Target, an antibiotic biosynthesis monooxygenase: MGFRRAPLNDLYTHGRWVVKEGAQEKLRAAWQEFAEWTSENVPGAIPGQARLLEDLDDPRVFYSFGPWESLEAIAAWRANPGFQERIGRIREVLDSVETHTLRTVVAR
Starting binder, a nanobody (VHH): EVQLVESGGGVVQPGGSLRLSCVASRIDYRIYLMAWYRQTPGNQRDWLATILRSGTTVYADSVKGRFTVSRDNAKNTVYLQMNSLRPEDTALYYCRDEIFDYWGQGTLVTVSS

In silico complex, binder last:
């Protein structure tokens, strides 16, 4: 019953973020600013639905996802100088990052 | 240091074609989320196309239908096939890793009669 949900989002960006030892709060703060900047400045980001999730099995690992209107919007986001400024600052607190561009193939 | 190396630039007449290559030379670096840009003197670099690891592509309107990006992950190489070239395509062409912000040195394409 409570599983009826918002309309299907088709496209997501996803990140796996591995922070340097002790840098969890730095990542949270930087990612929050990045998400707020994205929502305010990048056409085609779907507002209010981006998430940064901590991995309860590994305290240095975080996962993110956010829905997008189109592949063109994602490309424009990554080409934006503001993206590089923010991702550059985030990279300073990471041991590694991996990203994916995903399409929904099943929704319930 | 990560070295993305573009090649294949040159002088071509309007209507002509060129194929650019971008290869990463470090063995411990694999091309990831790659894009092509171009730059004319005094201007910002303009985004042209992005290619995902899967081969999925996205193009700027200015080059859609004329330019095709492709990749060969085994050779650690991205290609830009440019057809129906116009004088306004004259520029220095760069490849870039969009996540790690690695750039090549650029390869010059001149389109003139």
């Amino acid at each position: 019953m409570g599983f009826r949900r918002a309309p299907l989002n088709d496209l997501y960006t996803h990140g796996r973020w591995v922070v340097k030892e002790g840098a969890q709060e730095k990542l949270r703060a930087a990612w929050q600013e990045f998400a707020e900047w994205t929502s305010e400045n990048v056409p085609g980001a779907i507002p209010g639905q981006a998430r940064l999730l901590e991995d309860l099995d590994d305290p240095r690992v975080f996962y993110s996802f956010g829905p997008w209107e189109s592949l063109e919007a994602i490309a424009a986001w990554r080409a934006n100088p503001g993206f590089q400024e923010r991702i550059g600052r985030i990279r300073e607190v990471l041991d590694s990052v991996e990203t994916h561009t995903l399409r929904t193939v099943v929704a319930r | 240091e990560v070295q993305l190396v573009e090649s294949g630039g040159g002088v071509v007449q309007p209507g002509g074609s060129l194929r650019l290559s971008c290869v990463a030379s470090r063995i411990d670096y694999r091309i990831y989320l790659m894009a092509w840009y171009r730059q004319t003197p005094g201007n910002q670099r303009d985004w042209l196309a992005t290619i995902l690891r899967s081969g999925t592509t996205v193009y700027a309107d200015s080059v859609k239908g004329r330019f095709t990006v492709s990749r060969d992950n085994a050779k650690n190489t991205v290609y830009l096939q440019m057809n129906s070239l116009r004088p306004e395509d004259t520029a220095l062409y760069y490849c870039r890793d969009e996540i790690f912000d690695y750039w090549g040195q650029g390869t010059l394409v001149t389109v003139s009669s």

Every structure and every effect on binding described here is a computed estimate, not a measurement, and none has been tested in the laboratory. Residues are numbered sequentially along each chain.

## Round 1: p.Thr50Gln and p.Thr56Ser

Here p.Thr50Gln and p.Thr56Ser, both in CDR2, are examined together. Binding to the target is predicted to be greatly diminished by them, so the starting design remains the reference. There, Thr50 only grazes the target's Ala75, and Thr56 only grazes its Leu71. The variant cannot be placed reliably on the target, so its contacts are unknown. Glutamine is longer and more polar than threonine, which may suit the space near Ala75 poorly, but the pair cannot be separated.

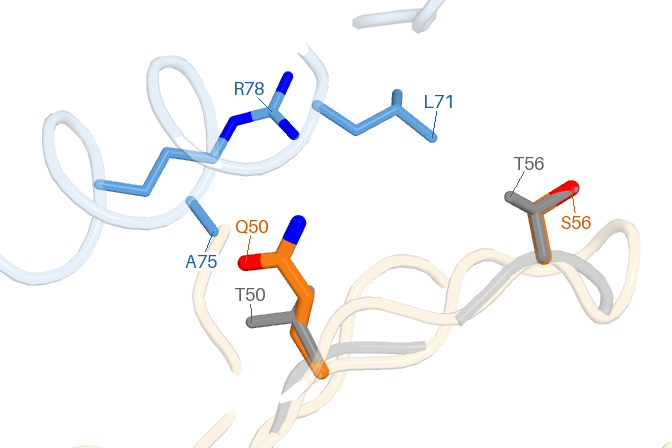
Close-up of p.Thr50Gln and p.Thr56Ser, laid onto the earlier design's pose, with old side chains in gray, new ones in orange and target residues Leu71, Ala75 and Arg78 in blue. Each close-up shows one of several predicted models, with close polar atoms joined by dashes; the discussion ignores those that don't recur across predictions.

## Round 2: p.Leu33Glu and p.Phe100Tyr

The p.Leu33Glu and p.Phe100Tyr variant's predicted grip on the target is much tighter than before, and it becomes the new reference. In CDR1, Leu33 rested against the target's Arg78; Glu33 forms a salt bridge with it. In CDR3, Phe100 lay against Val97; Tyr100 keeps that contact, adds one with Arg91, and hydrogen-bonds to the backbone of Val97. Ile99 of the binder also now touches Arg78 and Thr99. An acidic side chain plausibly suits basic Arg78 better than a nonpolar one, though this round alone cannot divide the credit.

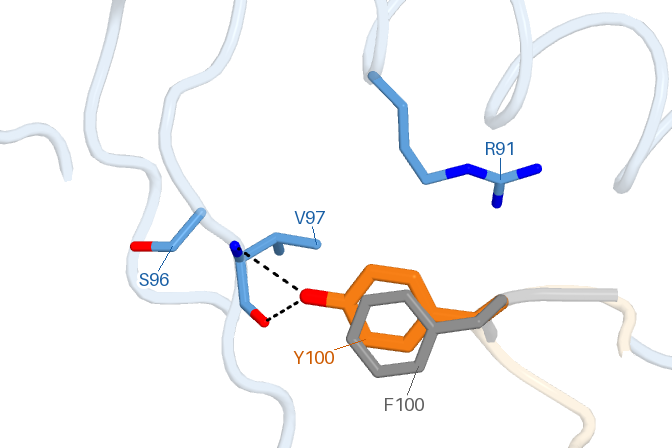
Close-up of p.Phe100Tyr beside target residues Arg91, Ser96 and Val97.

## Round 3: p.Leu52Thr and p.Val58Tyr

The p.Leu52Thr and p.Val58Tyr variant shows strongly reduced predicted binding to the target, and the reference is kept. Both positions are in CDR2. In the reference, Leu52 sits against the target's Thr101, while Val58 covers Leu71 and Glu72. The model gives no trustworthy placement for the variant, so no replacement contacts can be described. Threonine is more polar than leucine and tyrosine much larger than valine; either change could disturb this patch, and the round does not say which matters.

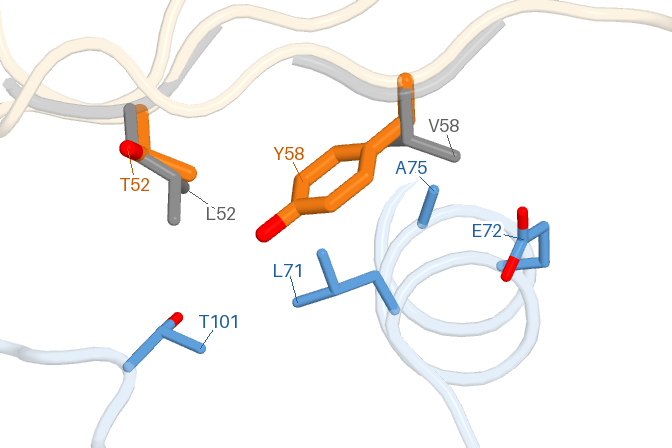
Close-up of p.Val58Tyr and p.Leu52Thr, laid onto the earlier design's pose, with target residues Leu71, Glu72, Ala75 and Thr101.

## Round 4: p.Tyr32Lys and p.Glu33Val

For the p.Tyr32Lys and p.Glu33Val variant, both changes being in CDR1, binding to the target probably deteriorates sharply; the reference stands. Tyr32 had touched Thr99 and hydrogen-bonded to its backbone and to His100, whereas Lys32 makes no lasting contact. Glu33 had its salt bridge with Arg78, which Val33 merely brushes. Ile99 also loses Arg78, while Arg53 gains a hydrogen bond to the backbone of Thr99 and Val58 reaches Ala75. Losing the charge pairing at Arg78 is a likely contributor, but the two substitutions are not separated here.

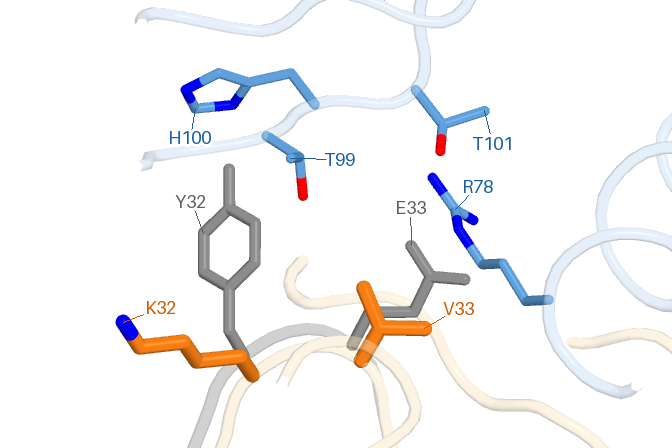
Close-up of p.Glu33Val and p.Tyr32Lys with target residues Arg78, Thr99, His100 and Thr101.

## Round 5: p.Ile99Tyr

Here p.Ile99Tyr, in CDR3, is examined. Binding to the target is predicted to be greatly diminished by it, and the reference does not change. Ile99 rests against Arg78 and Thr99 of the target, and its own backbone hydrogen-bonds to Arg91. With tyrosine, the model finds no dependable arrangement. Tyrosine is bulkier than isoleucine and carries a polar hydroxyl, so it may fit poorly in the same place.

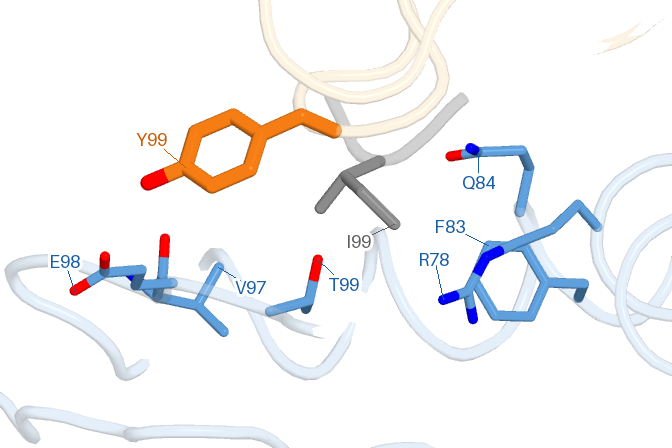
Close-up of p.Ile99Tyr, laid onto the earlier design's pose, among target residues Arg78, Phe83, Gln84, Val97, Glu98 and Thr99.

## Round 6: p.Asp101Tyr

The p.Asp101Tyr variant's predicted grip on the target is much looser than before, so the reference is retained. Asp101, in CDR3, touches only Gln84. Tyr101 does far more: it hydrogen-bonds to Arg78 and Thr99, lies against both of them and against Phe83 and Ile87, and its backbone hydrogen-bonds to Arg91. Yet the whole binder moves on the target, and Glu98 and Ile99 both give up their contacts with Arg78. A large aromatic residue in place of a small acidic one may force that move. A longer contact list does not guarantee a better prediction.

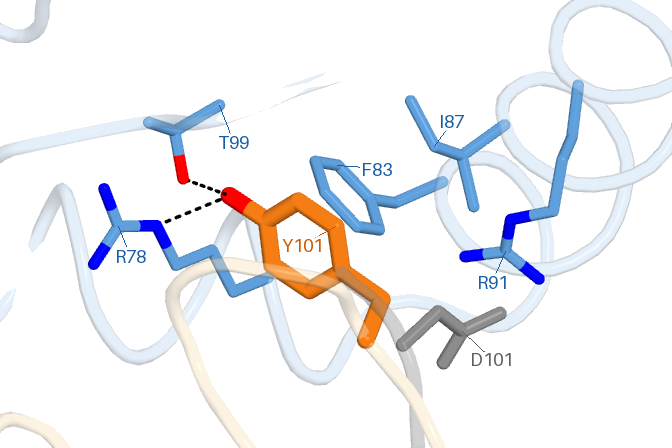
Close-up of p.Asp101Tyr, with the old binder laid onto the new pose, near target residues Arg78, Phe83, Ile87, Arg91 and Thr99.

## Round 7: p.Tyr100Gln

The p.Tyr100Gln variant shows strongly reduced predicted binding to the target, and the reference remains in place. Tyr100 lies against Arg91 and Val97 and hydrogen-bonds to the backbone of Val97. Gln100 only skims Arg91, Val97 and Glu98. Nearby, the backbone hydrogen bond from Glu98 to Gln84 disappears, as do Ile99's contact with Arg78 and Asp101's with Gln84; Glu33 gains a hydrogen bond to Thr101. Glutamine is polar but has no aromatic ring, which probably costs it contact area.

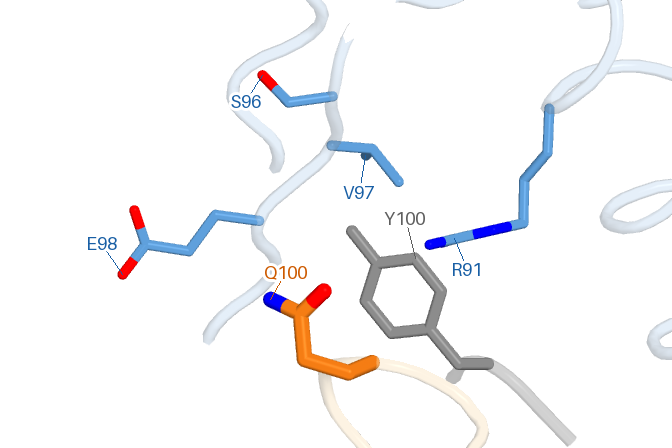
Close-up of p.Tyr100Gln with target residues Arg91, Ser96, Val97 and Glu98.

## Round 8: p.Val58Asn and p.Tyr100Leu

For the p.Val58Asn and p.Tyr100Leu variant, binding to the target probably deteriorates sharply, and the reference is unchanged. Val58 of CDR2 had covered Leu71 and Glu72; Tyr100 of CDR3 had held Arg91 and Val97. The variant has no reliable modeled position, so the fate of these contacts is unclear. Leucine is nonpolar but lacks tyrosine's ring and hydroxyl, and asparagine is more polar than valine. Either loss could weigh on the result.

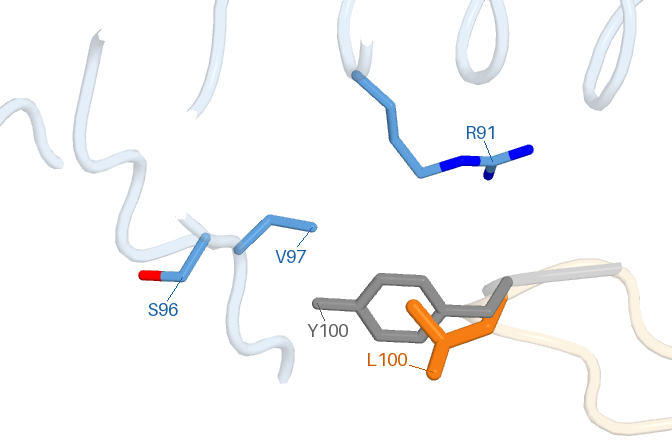
Close-up of p.Tyr100Leu, laid onto the earlier design's pose, with target residues Arg91, Ser96 and Val97.

## Round 9: p.Tyr32Leu and p.Leu52Phe

Here p.Tyr32Leu in CDR1 and p.Leu52Phe in CDR2 are examined. Binding to the target is predicted to be essentially unaffected by them, and they are not carried forward. Leu32 loses Tyr32's hydrogen bonds to His100 and the backbone of Thr99, and rests on Glu98 instead. Phe52 keeps Leu52's contact with Thr101 and adds Leu71. In CDR3, Arg96 exchanges a hydrogen bond to the backbone of Arg78 for one to Gln84, Ile99 reaches Phe83, and Asp101 leaves Gln84. The larger nonpolar surface of phenylalanine may offset what Tyr32 gave up.

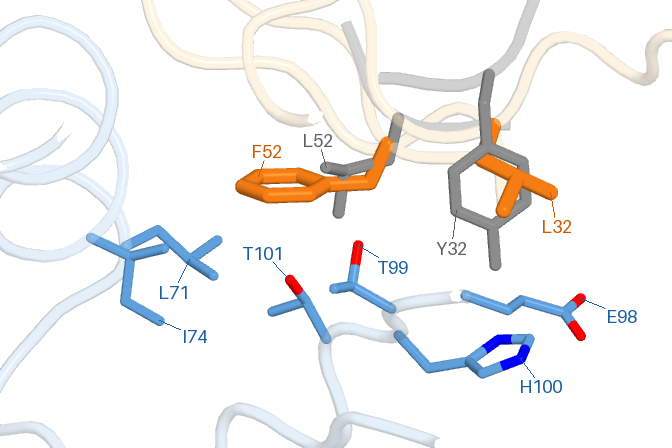
Close-up of p.Leu52Phe and p.Tyr32Leu with target residues Leu71, Ile74, Glu98, Thr99, His100 and Thr101.

## Round 10: p.Arg96Lys and p.Asp101His

The p.Arg96Lys and p.Asp101His variant's predicted grip on the target is much looser than before; the reference holds. Both sites are in CDR3. Lys96 preserves Arg96's hydrogen bond to the backbone of Arg78. His101 leaves Gln84, lies against Arg78 and Phe83, and hydrogen-bonds to Thr99. The binder settles in a different position, where Leu52 no longer meets Thr101 and Ile99 no longer meets Arg78. As with Tyr101, the acidic charge at position 101 is gone, which may matter, though Lys96 could also contribute.

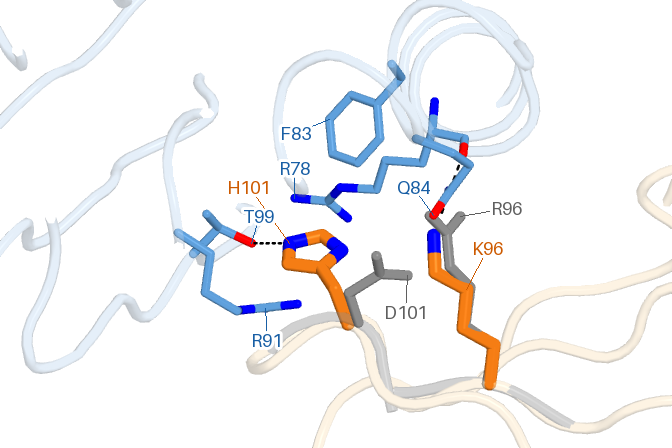
Close-up of p.Asp101His and p.Arg96Lys, with the old binder laid onto the new pose, near target residues Arg78, Phe83, Gln84, Arg91 and Thr99.

## Round 11: p.Asp101Leu

The p.Asp101Leu variant shows strongly reduced predicted binding to the target, and the reference persists. Leu101 trades Asp101's contact with Gln84 for one with Phe83, and the binder again relocates. Glu98 and Ile99 lose Arg78, and Glu98's backbone hydrogen-bonds to Thr99 rather than Gln84. Leucine, like tyrosine and histidine here, lacks aspartate's negative charge, a plausible common cause, although the contacts of Asp101 itself do not show why that charge would be needed.

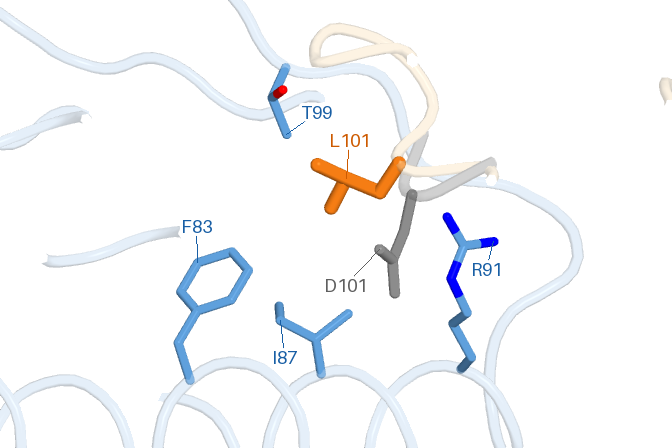
Close-up of p.Asp101Leu, with the old binder laid onto the new pose, near target residues Phe83, Ile87, Arg91 and Thr99.

## Round 12: p.Tyr32Gln and p.Val58Tyr

For the p.Tyr32Gln and p.Val58Tyr variant, binding to the target probably deteriorates sharply, leaving the reference as it was. Tyr32 had engaged Thr99 and His100, and Val58 had covered Leu71 and Glu72. No trustworthy placement emerges for the variant. This is the second poor prediction containing Tyr58, with a different partner each time. Its bulk may be unwelcome where valine fits, but Tyr58 has not been tried alone.

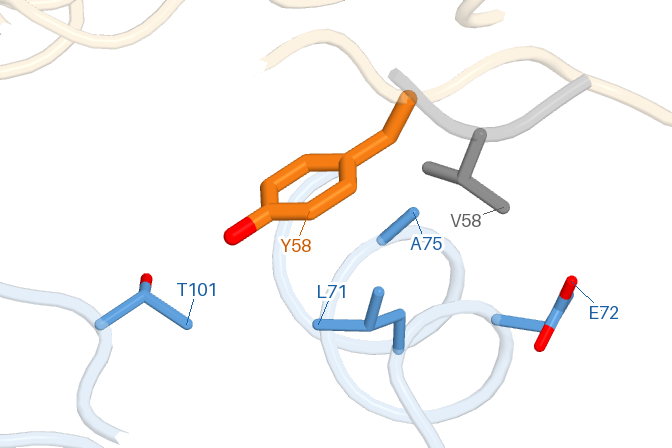
Close-up of p.Val58Tyr with target residues Leu71, Glu72, Ala75 and Thr101.

## Round 13: p.Ile99Glu

Here p.Ile99Glu is examined. Binding to the target is predicted to be greatly diminished by it, and the reference carries on. The isoleucine touches Arg78 and Thr99; with glutamate, the model cannot settle on a pose. Although Arg78 is basic, an acidic neighbor is not predicted to help from this position. A charged side chain may be a poor substitute for isoleucine's nonpolar surface.

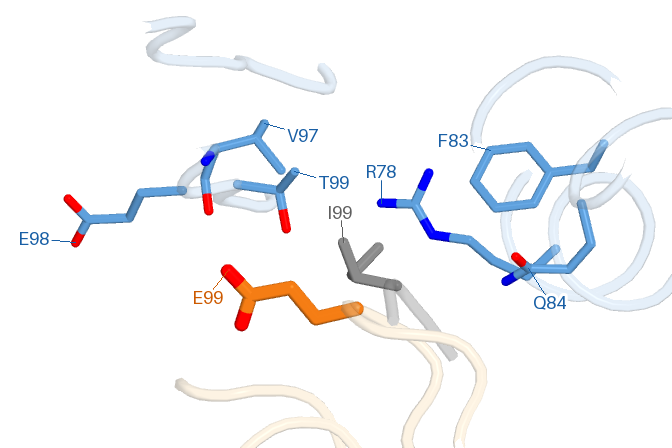
Close-up of p.Ile99Glu, laid onto the earlier design's pose, among target residues Arg78, Phe83, Gln84, Val97, Glu98 and Thr99.

## Round 14: p.Leu52Ile and p.Tyr100Arg

The p.Leu52Ile and p.Tyr100Arg variant's predicted grip on the target is much looser than before, and the reference stays. Ile52 maintains the contact with Thr101. Arg100, by contrast, just skims Arg91 and has lost Val97 altogether, while Glu98 and Asp101 both lose Gln84. Two positive charges, Arg100 on the binder and Arg91 on the target, would be expected to repel, so Arg100 is the likelier source of trouble, though not an isolated one.

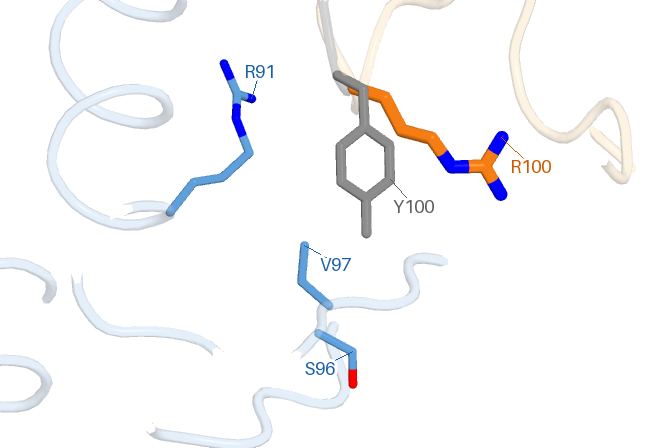
Close-up of p.Tyr100Arg with target residues Arg91, Ser96 and Val97.

## Round 15: p.Ile99Val and p.Tyr100Ser

The p.Ile99Val and p.Tyr100Ser variant shows strongly reduced predicted binding to the target, so the reference is not replaced. These CDR3 neighbors together had met Arg78, Arg91, Val97 and Thr99. The variant's placement is too uncertain to reveal what survives. Both new side chains are smaller, and serine lacks the aromatic ring, so lost contact area is a reasonable suspicion. Whether valine alone would be tolerated remains open.

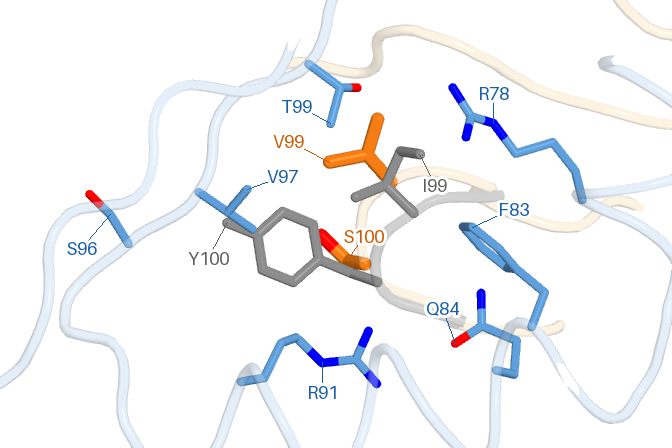
Close-up of p.Ile99Val and p.Tyr100Ser, laid onto the earlier design's pose, among target residues Arg78, Phe83, Gln84, Arg91, Ser96, Val97 and Thr99.

## Round 16: p.Met34Leu and p.Ser54Gly

For the p.Met34Leu and p.Ser54Gly variant, binding to the target probably improves, and both substitutions enter the new reference. Neither position, 34 in CDR1 or 54 in CDR2, has a lasting target contact before or after. Elsewhere, Tyr32 comes to rest on Glu98 and Ile99 reaches Phe83, while Arg96 loses its hydrogen bond to the backbone of Arg78. These small rearrangements do not clearly explain the gain, nor show which substitution brings it.

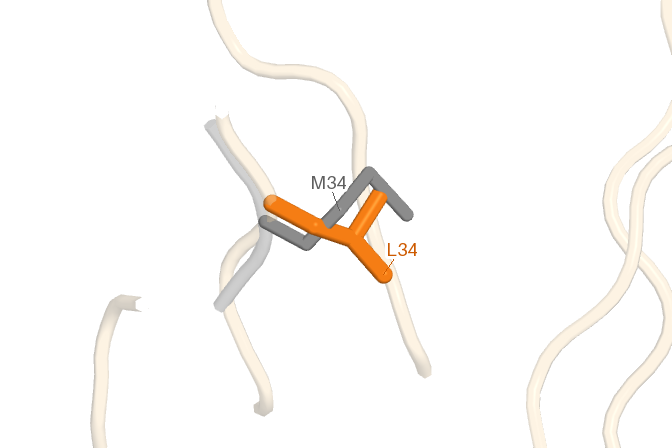
Close-up of p.Met34Leu, which has no target residue close enough to be drawn.

## Round 17: p.Tyr32Pro

Here p.Tyr32Pro, in CDR1, is examined. Binding to the target is predicted to be enhanced by it, and proline joins the reference. In the preceding design Tyr32 rests on Glu98; Pro32 makes no steady contact with the target at all. The listed contacts therefore do not account for the improvement. They do suggest that a tyrosine at this position is dispensable.

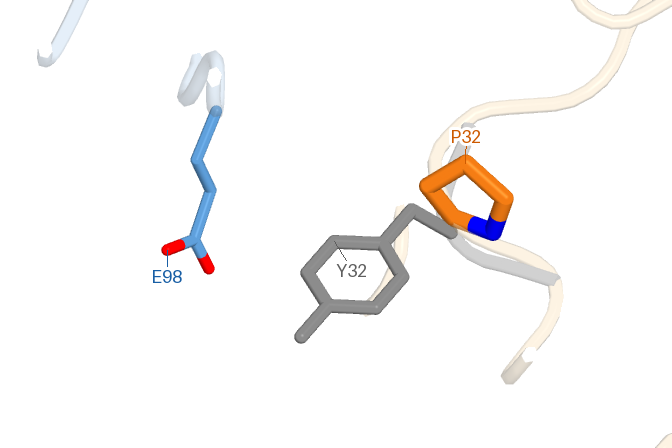
Close-up of p.Tyr32Pro with target residue Glu98.

## Round 18: p.Glu33Val

The p.Glu33Val variant's predicted grip on the target is looser than before, and the reference keeps Glu33. The salt bridge with Arg78 is lost, Val33 scarcely reaches that residue, and Ile99 lets go of it too. Here the substitution stands alone, so the decline can be assigned to it. The likely reason is that valine has no charge to pair with the arginine.

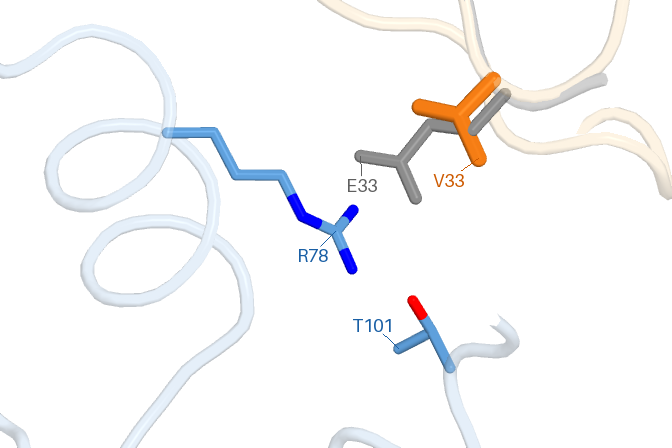
Close-up of p.Glu33Val with target residues Arg78 and Thr101.

## The final design

The best design is the one reached in round 17. It carries p.Tyr32Pro, p.Leu33Glu, p.Met34Leu, p.Ser54Gly and p.Phe100Tyr, and is predicted to bind far better than the starting binder.

Final binder: EVQLVESGGGVVQPGGSLRLSCVASRIDYRIPELAWYRQTPGNQRDWLATILRGGTTVYADSVKGRFTVSRDNAKNTVYLQMNSLRPEDTALYYCRDEIYDYWGQGTLVTVSS

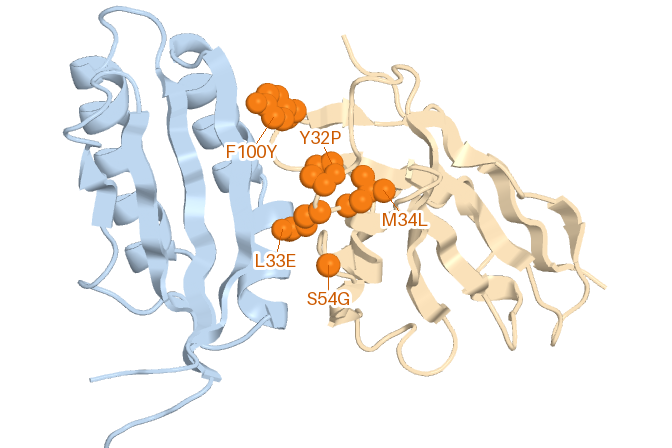
The whole final complex, with the target in pale blue, the binder in pale orange, and the side chains that differ from the start as orange spheres.

## What this target wants from a binder

The predictions favor an acidic side chain at position 33, facing the target's Arg78; this is the best-supported charge lesson, because valine there is worse on its own. At position 100 they favor tyrosine, set against Arg91 and Val97. Glutamine alone fails there, and leucine, arginine and serine fail in company. Tyrosine's edge over phenylalanine is less certain, since it arrived with Glu33.

Position 99 favors isoleucine, close to Arg78, Phe83 and Thr99: tyrosine and glutamate each do badly alone, while valine is unresolved. Position 101 favors aspartate, as tyrosine and leucine each displace the binder, and histidine does so alongside Lys96.

In CDR2, a small nonpolar residue at 58 appears to suit Leu71 and Glu72, and a nonpolar one at 52 appears to suit Thr101, but neither site was tested alone. Arg53, which hydrogen-bonds to His100 and the backbone of Thr99, and the framework residues Tyr37 and Trp47, which lie against the helix at Ala75 and Ala79, were never varied; keeping them is the cautious choice.

Position 32 is more permissive, with proline preferred to tyrosine for reasons the contacts do not reveal. What to avoid, on these predictions, is positive charge facing Arg91, loss of the acidic partner for Arg78, and new bulk at position 101 that gains contacts by moving the whole binder.